Mutational analysis of an antibody Fv directed against RuvA

The starting design is an antibody Fv whose heavy chain (HC) and light chain (LC) sit against the C-terminal region of RuvA, a subunit of the Holliday junction branch migration complex, from Acidobacteriota. All structures and outcomes here are model predictions, and none has been tested by experiment.

Target sequence: MSGYLRGRRLALEPERLVLDTNGVGYAVRIPLSTYFELDKLDPTAEIGLFIHTHVRADAIELFGFWTEAERTVFEHCLAVSGVGPRLAQVVLSGGSTTDLLNAIGGGNVAALTRIPGIGRKTAERMVLELREKAKTLLAEAGAEPPEAEPEAGREDEQEQAVSALVNLGYRASEAQRAVSRVLAEEPEMDFQELLRRSLRQLSRL

Starting design: VH: QVQLQQSGGGSVKPGGSLKLSCSASGFSIEYDLMSWVRQTPEKRLEWVASMANESMIYYPDTVKGRFTISRDTVKNIVYLQMSSLRSEDTAMYYCVRFYGYKSYWGQGTTVTVSS VL: DVLLTQTPLSLPVSLGEQASISCRSSQSLLGLNGENQLEWYLQKPGQSPKLLIYKASNLASGVPDRFSGSGSGTDFTLKISRVEAEDLGIYYCFQETPYSMTFGGGTKLEIK

Computed backbone of the complex, before any changes:
Amino acid sequence: MSGYLRGRRLALEPERLVLDTNGVGYAVRIPLSTYFELDKLDPTAEIGLFIHTHVRADAIELFGFWTEAERTVFEHCLAVSGVGPRLAQVVLSGGSTTDLLNAIGGGNVAALTRIPGIGRKTAERMVLELREKAKTLLAEAGAEPPEAEPEAGREDEQEQAVSALVNLGYRASEAQRAVSRVLAEEPEMDFQELLRRSLRQLSRL
Amino acid sequence: QVQLQQSGGGSVKPGGSLKLSCSASGFSIEYDLMSWVRQTPEKRLEWVASMANESMIYYPDTVKGRFTISRDTVKNIVYLQMSSLRSEDTAMYYCVRFYGYKSYWGQGTTVTVSS
Amino acid sequence: DVLLTQTPLSLPVSLGEQASISCRSSQSLLGLNGENQLEWYLQKPGQSPKLLIYKASNLASGVPDRFSGSGSGTDFTLKISRVEAEDLGIYYCFQETPYSMTFGGGTKLEIK
């Protein structure tokens, strides 16, 4: 279920927003990229997010996105067996949406398995079920079709983090510097925390 | 206050080797992406190496296997070891720091490869 | 690899005229977040290149507002509304991927 919310932030954390919409505080789960866009804004600024409403028997969860394209990709990922909303959010946080669509459209199972929580069977299912949709979404964005399999070195979590930061709009040299600094502090960091701390470092500059 | 002071360079015959140095001051190179960019006699700019850390080292195919970027973080120096030099490697070589929305360039070091 | 093609290679102008330089990329530089990863540099005679424009359209610190950048995806343009003597030199477009850097071939802006 797709929607939209506009309001003012009451609380902002790396993966969580509380949005005041006319006196109602909505708890919204957000990708790290959306967090850093919001963190740049004046705390009193009005915010609009694209929303996916996920309904379960025991919960209603809101997932918010900075762009409609991000929400569309999230919803397609949800349609894949073995991909729930939390995993789909991780998928969107792990690299550029373009890189994700290129990996799916190109049949690159190995690249997809680098995403935390994505095993080989889930990655194969994503390719099987989403390949044609990924090609369509890439064509609508004006991107070139995938031409080659990624090189083996591109499976590194450092390189994934840099790619994600570049697709968020940071200069590649700055992204590489931020990732390098964070890893020097804690070399055993998981990918989401690496990305989160690198983004925070970049947003403070 | 940020300065990049280059040294090394010179003339060599094809197949020769040279090592360029870039001494940085006003910042630590330990976590920064340091790059080498060359300018050909035709005034084209060509990237030839970058290093952010020991796991993030990159080269274009034109120099991969022949050029090696390295550093000494204690002395705050970046190096470019050039081997198997060819006439097309003749250029002004710049050490570059890309930082924020600025770039800091060394003064340049001429490398000439001719018989 | 991403190729950047600049046109023209030489651009003679009179002082006070408008100048326009084109850069075409072999691959889209538009991120899904709506930002283009393209930069413009100026190298004045005897100097190293200096950043003029980042993310296709944002002026770097200290750059006069007679400079502007536009374009998206694969086609980008640098414009100078009124050329001054200090604007002469060679202009390069530039892009970074996580694994490489590419400069355009350069456009020499010179007095007609």
């Amino acid at each position: 279920m797709s929607g939209y919310l506009r309001g003012r932030r009451l609380a902002l954390e790396p993966e969580r927003l509380v949005l005041d919409t006319n006196g109602v505080g909505y708890a919204v789960r957000i990708p790290l990229s959306t967090y850093f866009e919001l963190d740049k804004l004046d705390p009193t600024a009005e915010i609009g997010l694209f929303i996916h409403t996920h309904v379960r028997a025991d919960a209603i969860e809101l997932f918010g996105f900075w762009t409609e394209a991000e929400r569309t990709v999230f919803e397609h990922c949800l349609a894949v067996s073995g991909v729930g909303p939390r995993l789909a959010q991780v998928v969107l946080s792990g690299g550029s949406t373009t890189d994700l669509l290129n990996a799916i459209g190109g049949g690159n199972v190995a690249a997809l398995t680098r995403i935390p929580g994505i095993g080989r069977k889930t990655a194969e299912r994503m390719v099987l079920e989403l390949r044609e949709k990924a090609k369509t979404l890439l064509a609508e964005a004006g991107a070139e079709p995938p031409e080659a399999e990624p090189e083996a070195g591109r499976e590194d979590e450092q390189e994934q983090a840099v790619s994600a930061l570049v697709n968020l709009g940071y200069r590649a040299s700055e992204a590489q510097r931020a990732v390098s600094r964070v890893l020097a502090e804690e070399p055993e960091m998981d990918f989401q925390e690496l990305l989160r701390r690198s983004l925070r470092q970049l947003s403070r500059l | 206050q940020v300065q990049l002071q280059q040294s090394g360079g010179g003339s060599v015959k094809p197949g020769g080797s040279l090592k360029l140095s870039c001494s940085a001051s006003g910042f630590s190179i330990e976590y920064d992406l340091m790059s080498w960019v060359r300018q050909t006699p035709e005034k084209r700019l060509e990237w030839v190496a970058s290093m952010a850390n020991e796991s993030m080292i990159y080269y274009p195919d034109t120099v991969k296997g022949r050029f090696t970027i390295s550093r000494d973080t204690v002395k705050n120096i970046v190096y470019l070891q050039m081997s198997s030099l060819r006439s097309e490697d003749t250029a002004m070589y710049y050490c570059v720091r890309f930082y924020g929305y600025k770039s800091y360039w060394g003064q340049g070091t001429t490398v000439t490869v001719s018989s | 690899d991403v190729l950047l093609t600049q046109t023209p290679l030489s651009l003679p102008v009179s002082l006070g005229e408008q100048a326009s330089i084109s850069c075409r990329s072999s691959q889209s530089l538009l991120g899904l977040n709506g930002e283009n990863q393209l930069e413009w540099y100026l190298q004045k005679p005897g100097q190293s290149p200096k950043l003029l424009i980042y993310k296709a359209s944002n002026l770097a610190s200290g750059v006069p507002d007679r400079f502007s950048g536009s374009g998206s995806g694969t086609d980008f343009t640098l414009k100078i509304s009124r050329v001054e003597a200090e604007d002469l030199g060679i202009y390069y477009c530039f892009q970074e991927t996580p694994y490489s850097m590419t400069f355009g071939g350069g456009t020499k802006l010179e007095i007609k």

Numbering is sequential along each chain rather than by an antibody scheme, and residues without HC or LC belong to the target. The HC loops lie along the helix bearing Ser173, Gln176, Arg177 and Ser180. The LC covers the preceding helix and the loop from Gly169 to Arg171, where both chains meet. Each round is compared with the incumbent, the best design so far.

1. LC Gln27Asn shortens a CDR-L1 residue that has no stable contact with the target. The mutation is predicted to be neutral for binding and is not kept. The asparagine also lacks a lasting contact, so side-chain length probably matters little here.

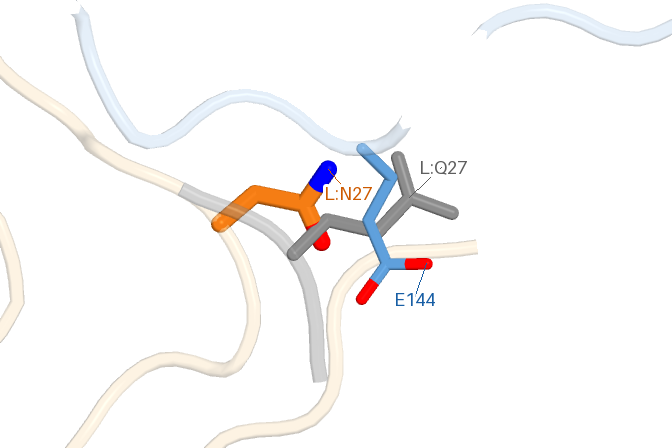
LC Gln27Asn with target Glu144, showing the old side chain in gray, the new one in orange and target residues in blue. Throughout, dashed lines are the polar contacts of just the one model drawn; the text follows the consensus of the predictions, so the two can differ.

2. HC Leu33Tyr replaces a CDR-H1 leucine resting against Ser173 and Gln176. For binding, the change is computed to be inconsequential, and leucine stays. The ring covers the same residues, apparently adding little, while HC Arg97 comes close to the like-charged Arg177.

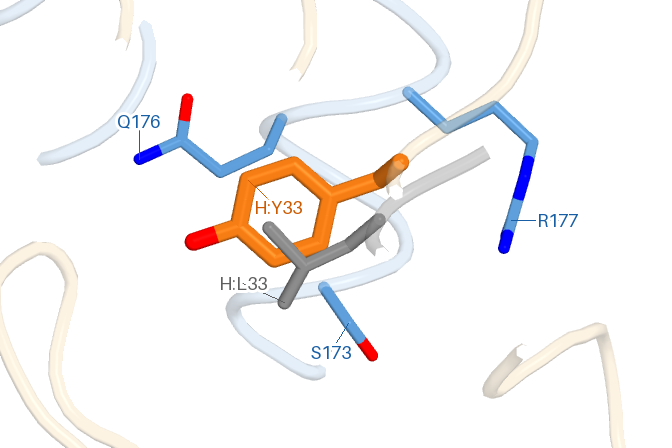
HC Leu33Tyr with Ser173, Gln176 and Arg177.

3. HC Lys102Gly removes the side chain of a CDR-H3 residue whose backbone hydrogen-bonds to Arg171. The variant is a stronger predicted binder and becomes the incumbent. The backbone bond survives, LC Gln37 gains contact with Arg171, and LC Leu32 with Leu168. Losing a long, positive side chain may let the Fv settle more closely around the arginine.

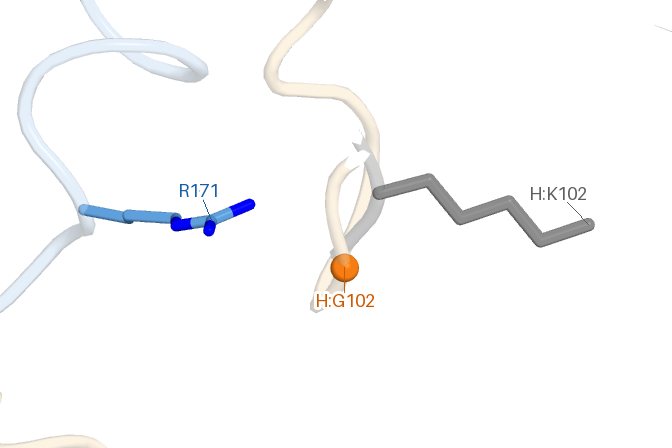
HC Lys102Gly with Arg171.

4. LC Leu32Tyr alters a CDR-L1 leucine that touches Thr97, Thr98 and Leu168 and makes backbone hydrogen bonds to Thr67, Asn167 and Leu168. The modelled effect on binding is neutral, and the incumbent stands. Tyrosine trades the threonine contacts for packing against Asp39 and Asn167. The backbone bonds to Asn167 and Leu168 persist, which may explain the tolerance.

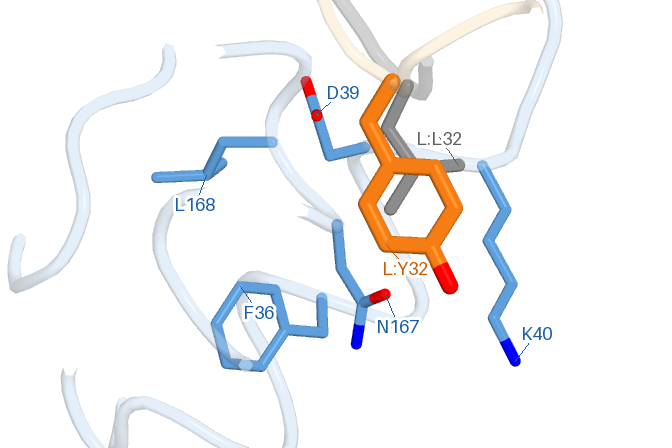
LC Leu32Tyr with Asp39, Asn167 and Leu168, the old binder overlaid on the new pose.

5. HC Tyr99Glu puts an acid in place of the CDR-H3 ring lying against Arg177. The mutation is predicted to harm binding and is discarded. The complex cannot be modelled reliably, so any explanation is tentative. Although glutamate could pair with arginine, it lacks the ring's broad surface and may be repelled by nearby Glu174.

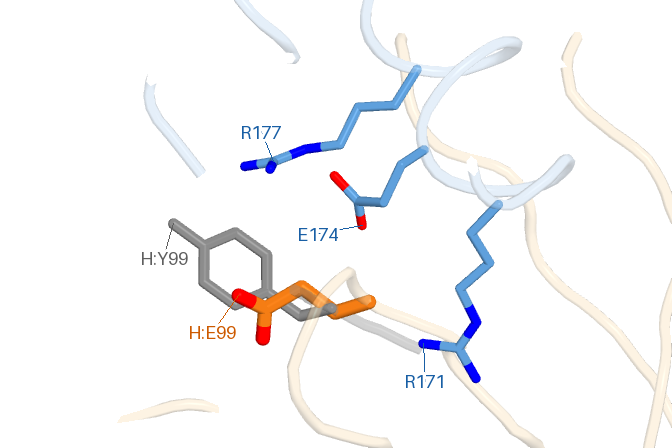
HC Tyr99Glu with Arg171, Glu174 and Arg177.

6. LC Glu96Asp shortens a CDR-L3 glutamate that forms a salt bridge with Arg171, hydrogen-bonds to the backbone and side chain of Ser173, and packs along Arg171 to Ser173. The variant is expected to bind more weakly and is rejected. Aspartate retains only the Ala172 contact, and LC Gln37 loses its packing against Arg171. The charge is unchanged but seemingly cannot reach its partners.

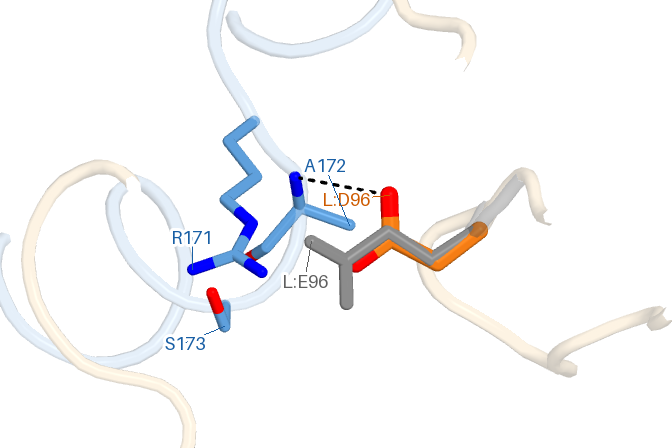
LC Glu96Asp with Arg171, Ala172 and Ser173, the old binder overlaid on the new pose.

7. HC Gly102Tyr adds a ring to the glycine whose backbone bonds to Arg171. This is a predicted setback for binding, so glycine remains. The bond persists, and the contacts do not explain the loss. Since glycine outperforms both lysine and tyrosine, bulk may be unwelcome here.

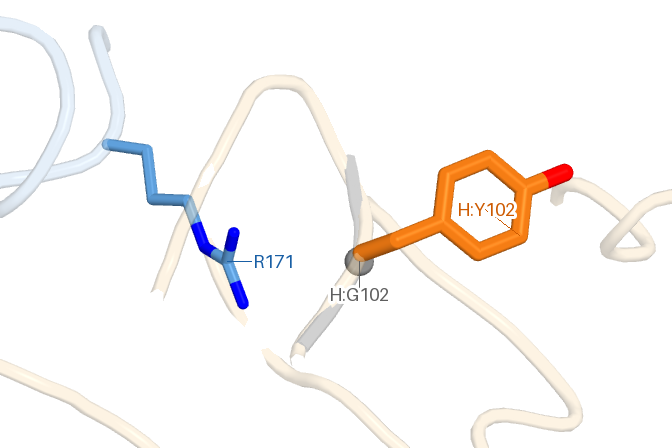
HC Gly102Tyr with Arg171, the old binder overlaid on the new pose.

8. HC Tyr99Asp exchanges the ring against Arg177 for a short acid. The computed harm to binding is large, and tyrosine is retained. As with glutamate, no dependable pose emerges. Together, the results suggest that negative charge cannot substitute for aromatic packing on this arginine.

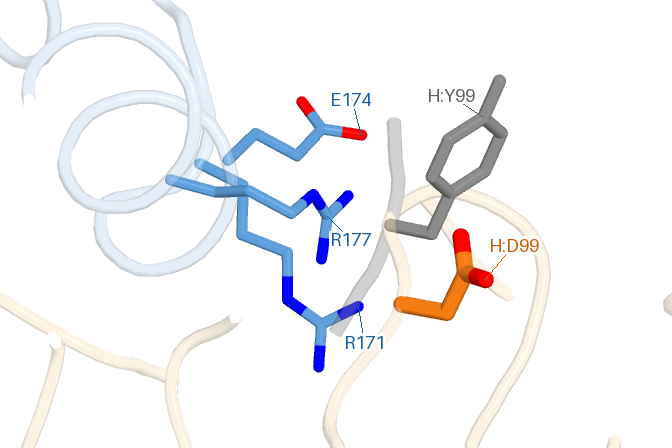
HC Tyr99Asp with Arg171, Glu174 and Arg177.

9. LC Leu32Val trims the leucine that touches Thr97, Thr98 and Leu168 and bonds through its backbone to Thr67, Asn167 and Leu168. The variant is predicted to bind about as well and is not adopted. Valine packs against Asn167 and Leu168 and keeps the backbone bond to Asn167, suggesting that the threonine contacts are dispensable.

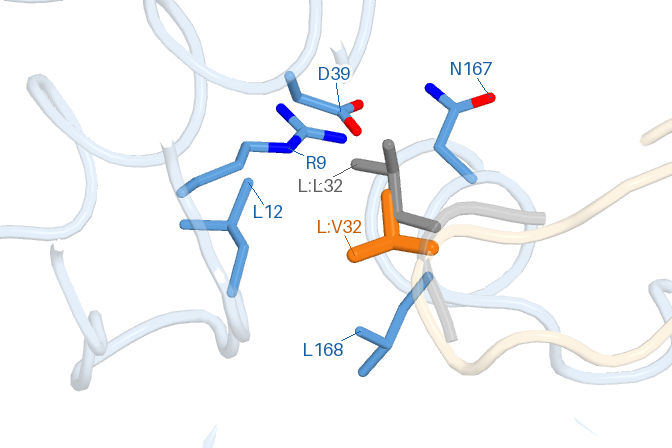
LC Leu32Val with Asn167 and Leu168, the old binder overlaid on the new pose.

10. HC Asn53Pro replaces a CDR-H2 asparagine that hydrogen-bonds to Gln158 and Ser180. The mutation sets back modelled binding and is dropped. Proline merely rests against Ser180, LC Gln37 loses its packing against Arg171, and LC Pro98 loses its backbone bond to Gln176. A rigid residue without a polar side chain plausibly both forfeits the local bonds and shifts the pose.

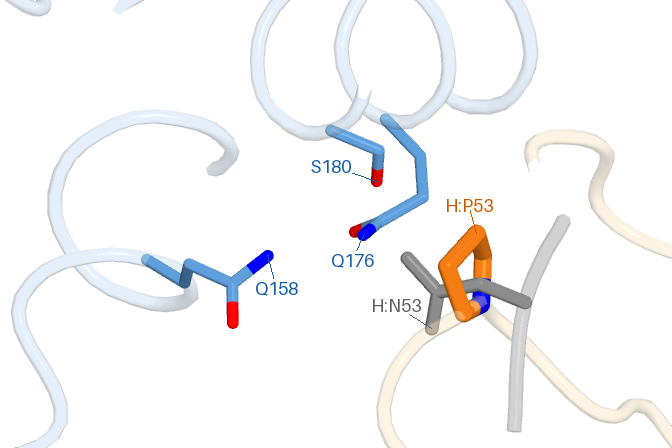
HC Asn53Pro with Gln158, Gln176 and Ser180.

11. HC Asn53Asp turns the amide bonded to Gln158 and Ser180 into a carboxylate. The change is predicted to be harmful to binding, and asparagine stays. Aspartate holds Ser180 but releases Gln158, which bonds to HC Ser55 instead, and LC Gln37 again loses its packing against Arg171. The site seems to prefer a neutral amide that can donate as well as accept hydrogen bonds.

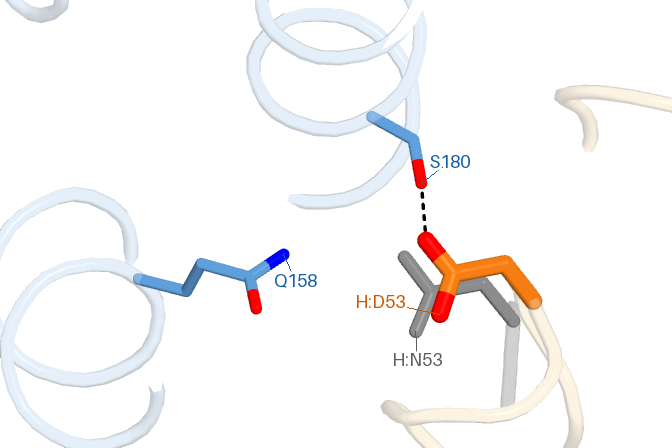
HC Asn53Asp with Gln158 and Ser180.

12. HC Tyr58Lys changes a CDR-H2 tyrosine that only grazes Glu159 and Gln176. The variant is an equally effective binder in the prediction, leaving the incumbent in place. Lysine brushes Gln176 and forms no salt bridge with Glu159, so its charge probably goes unused.

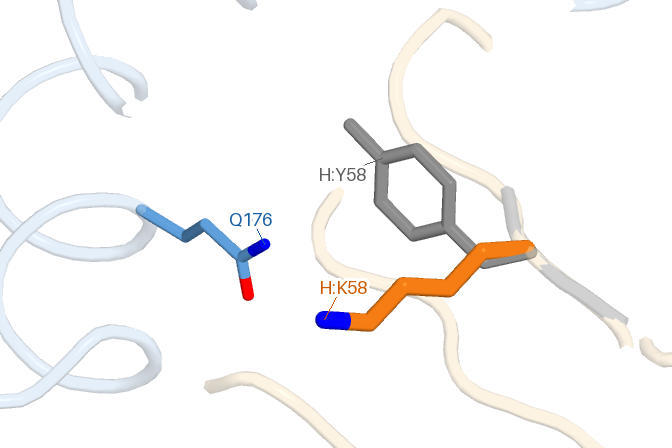
HC Tyr58Lys with Gln176, the old binder overlaid on the new pose.

13. HC Ser55Arg enlarges a CDR-H2 serine in marginal contact with Gln158 and Glu159. The mutation is expected to be neutral for binding and is not carried forward. Arginine only skims Gln158 and pairs with no nearby acid, consistent with a peripheral position.

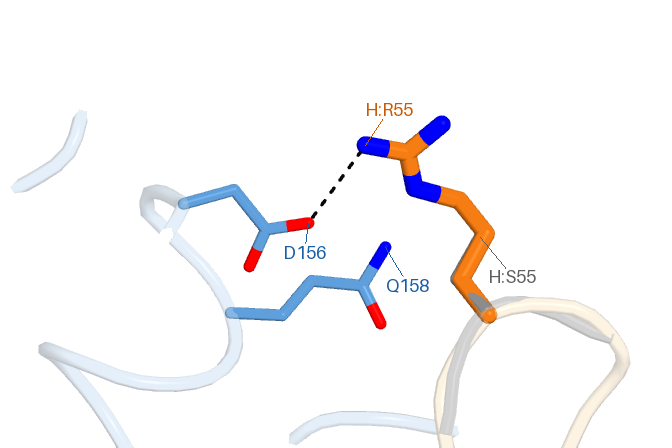
HC Ser55Arg with Asp156 and Gln158, the old binder overlaid on the new pose.

14. HC Ala52Thr extends a CDR-H2 alanine that scarcely reaches Gln176 and Ser180. The change is computed to benefit binding and enters the incumbent. Threonine packs against Gln176 and hydrogen-bonds to it, while HC Leu33 gives up its contact there. A small hydroxyl-bearing side chain appears to fill the gap and suit the glutamine's amide.

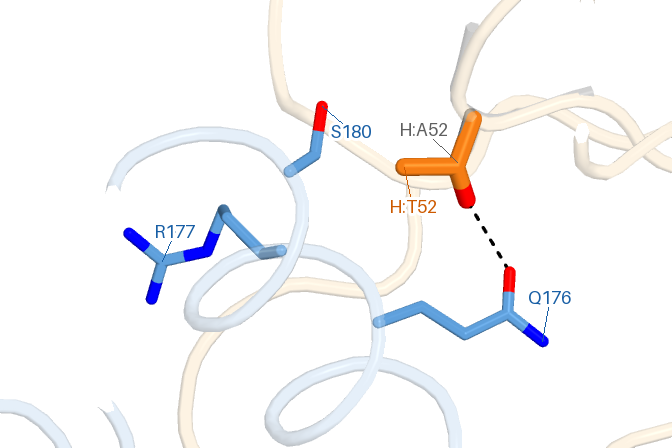
HC Ala52Thr with Gln176, Arg177 and Ser180, the old binder overlaid on the new pose.

15. HC Tyr31His replaces a CDR-H1 ring lying across Ser180, Arg181 and Ala184. The variant is predicted to bind more strongly and becomes the incumbent. Histidine loses Ala184 but keeps the other contacts and adds a hydrogen bond to Ser180. HC Met56 gains packing against Val162 and Val179, while HC Tyr58 loses packing against Glu159. The smaller, polar ring may seat the HC more snugly.

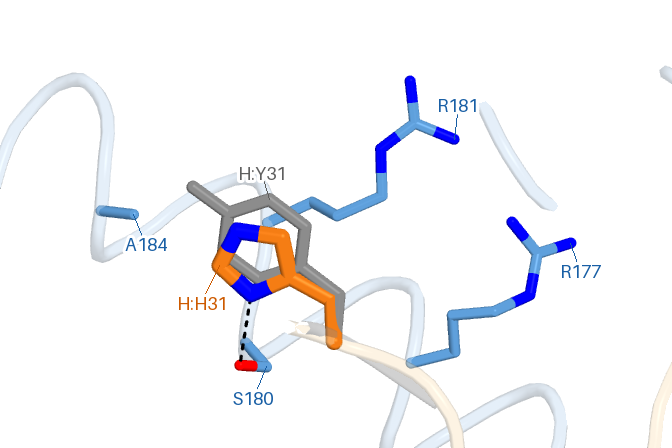
HC Tyr31His with Ser180, Arg181 and Ala184, the old binder overlaid on the new pose.

16. LC Glu96Ala removes the carboxylate that pairs with Arg171 and hydrogen-bonds to Ser173. The mutation is a setback for predicted binding and is rejected. Alanine keeps only a faint contact with Ala172. Taken with the aspartate result, this suggests that the position needs an acid of glutamate's length.

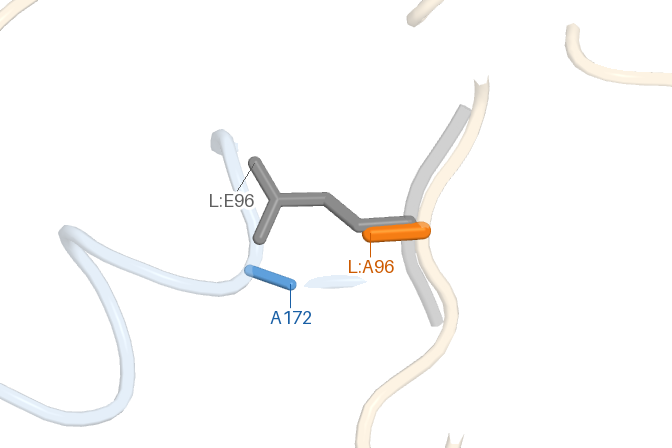
LC Glu96Ala with Ala172, the old binder overlaid on the new pose.

17. LC Leu32Ile shifts the branch point of the leucine that now touches Leu168 and bonds through its backbone to Thr67 and Asn167. The modelled change is inconsequential for binding, and leucine is kept. Isoleucine packs against Asn167 and Leu168 and makes backbone bonds with both. As with tyrosine and valine, the main chain seems to matter more than side-chain shape.

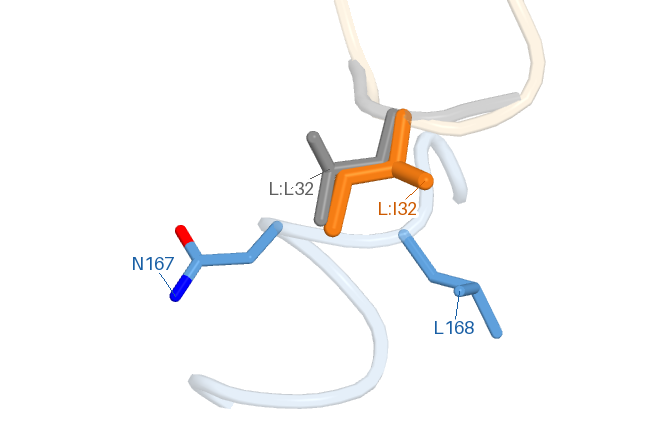
LC Leu32Ile with Asn167 and Leu168, the old binder overlaid on the new pose.

The best design overall carries HC Lys102Gly, HC Ala52Thr and HC Tyr31His. It is predicted to bind far better than the starting design, although its interface is modelled with only moderate confidence.

Final design: VH: QVQLQQSGGGSVKPGGSLKLSCSASGFSIEHDLMSWVRQTPEKRLEWVASMTNESMIYYPDTVKGRFTISRDTVKNIVYLQMSSLRSEDTAMYYCVRFYGYGSYWGQGTTVTVSS VL: DVLLTQTPLSLPVSLGEQASISCRSSQSLLGLNGENQLEWYLQKPGQSPKLLIYKASNLASGVPDRFSGSGSGTDFTLKISRVEAEDLGIYYCFQETPYSMTFGGGTKLEIK

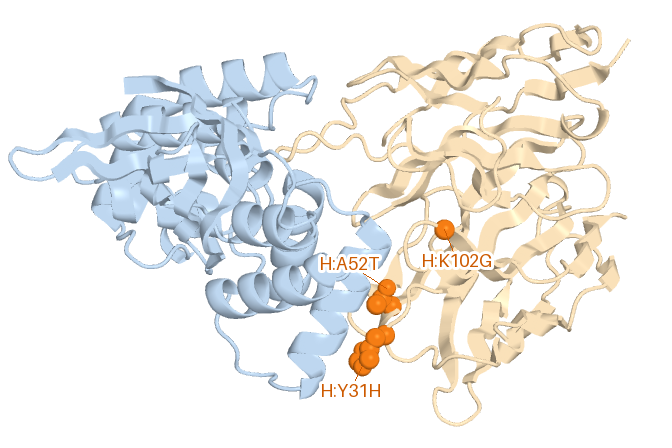
The final complex, with the target in pale blue, the binder in pale orange and the side chains that differ from the start as orange spheres.

The predictions favor a binder that encloses Arg171. Glutamate at LC 96 supplies a salt bridge and bonds to Ser173, supported by LC Glu39, which is not varied here, and the backbones of HC Gly100 and HC Gly102. Along the adjoining helix, they favor tyrosine at HC 99 against Arg177 and compact hydrogen-bonding side chains: threonine at HC 52 for Gln176, asparagine at HC 53 for Gln158 and Ser180, and histidine at HC 31 for Ser180. LC 32 accepts varied hydrophobic or aromatic side chains, while the changes tried at LC 27 and HC 33, 55 and 58 offer no predicted gain. The predictions argue against bulk at HC 102, acids at HC 99, proline or aspartate at HC 53, and shortening or removing the acid at LC 96.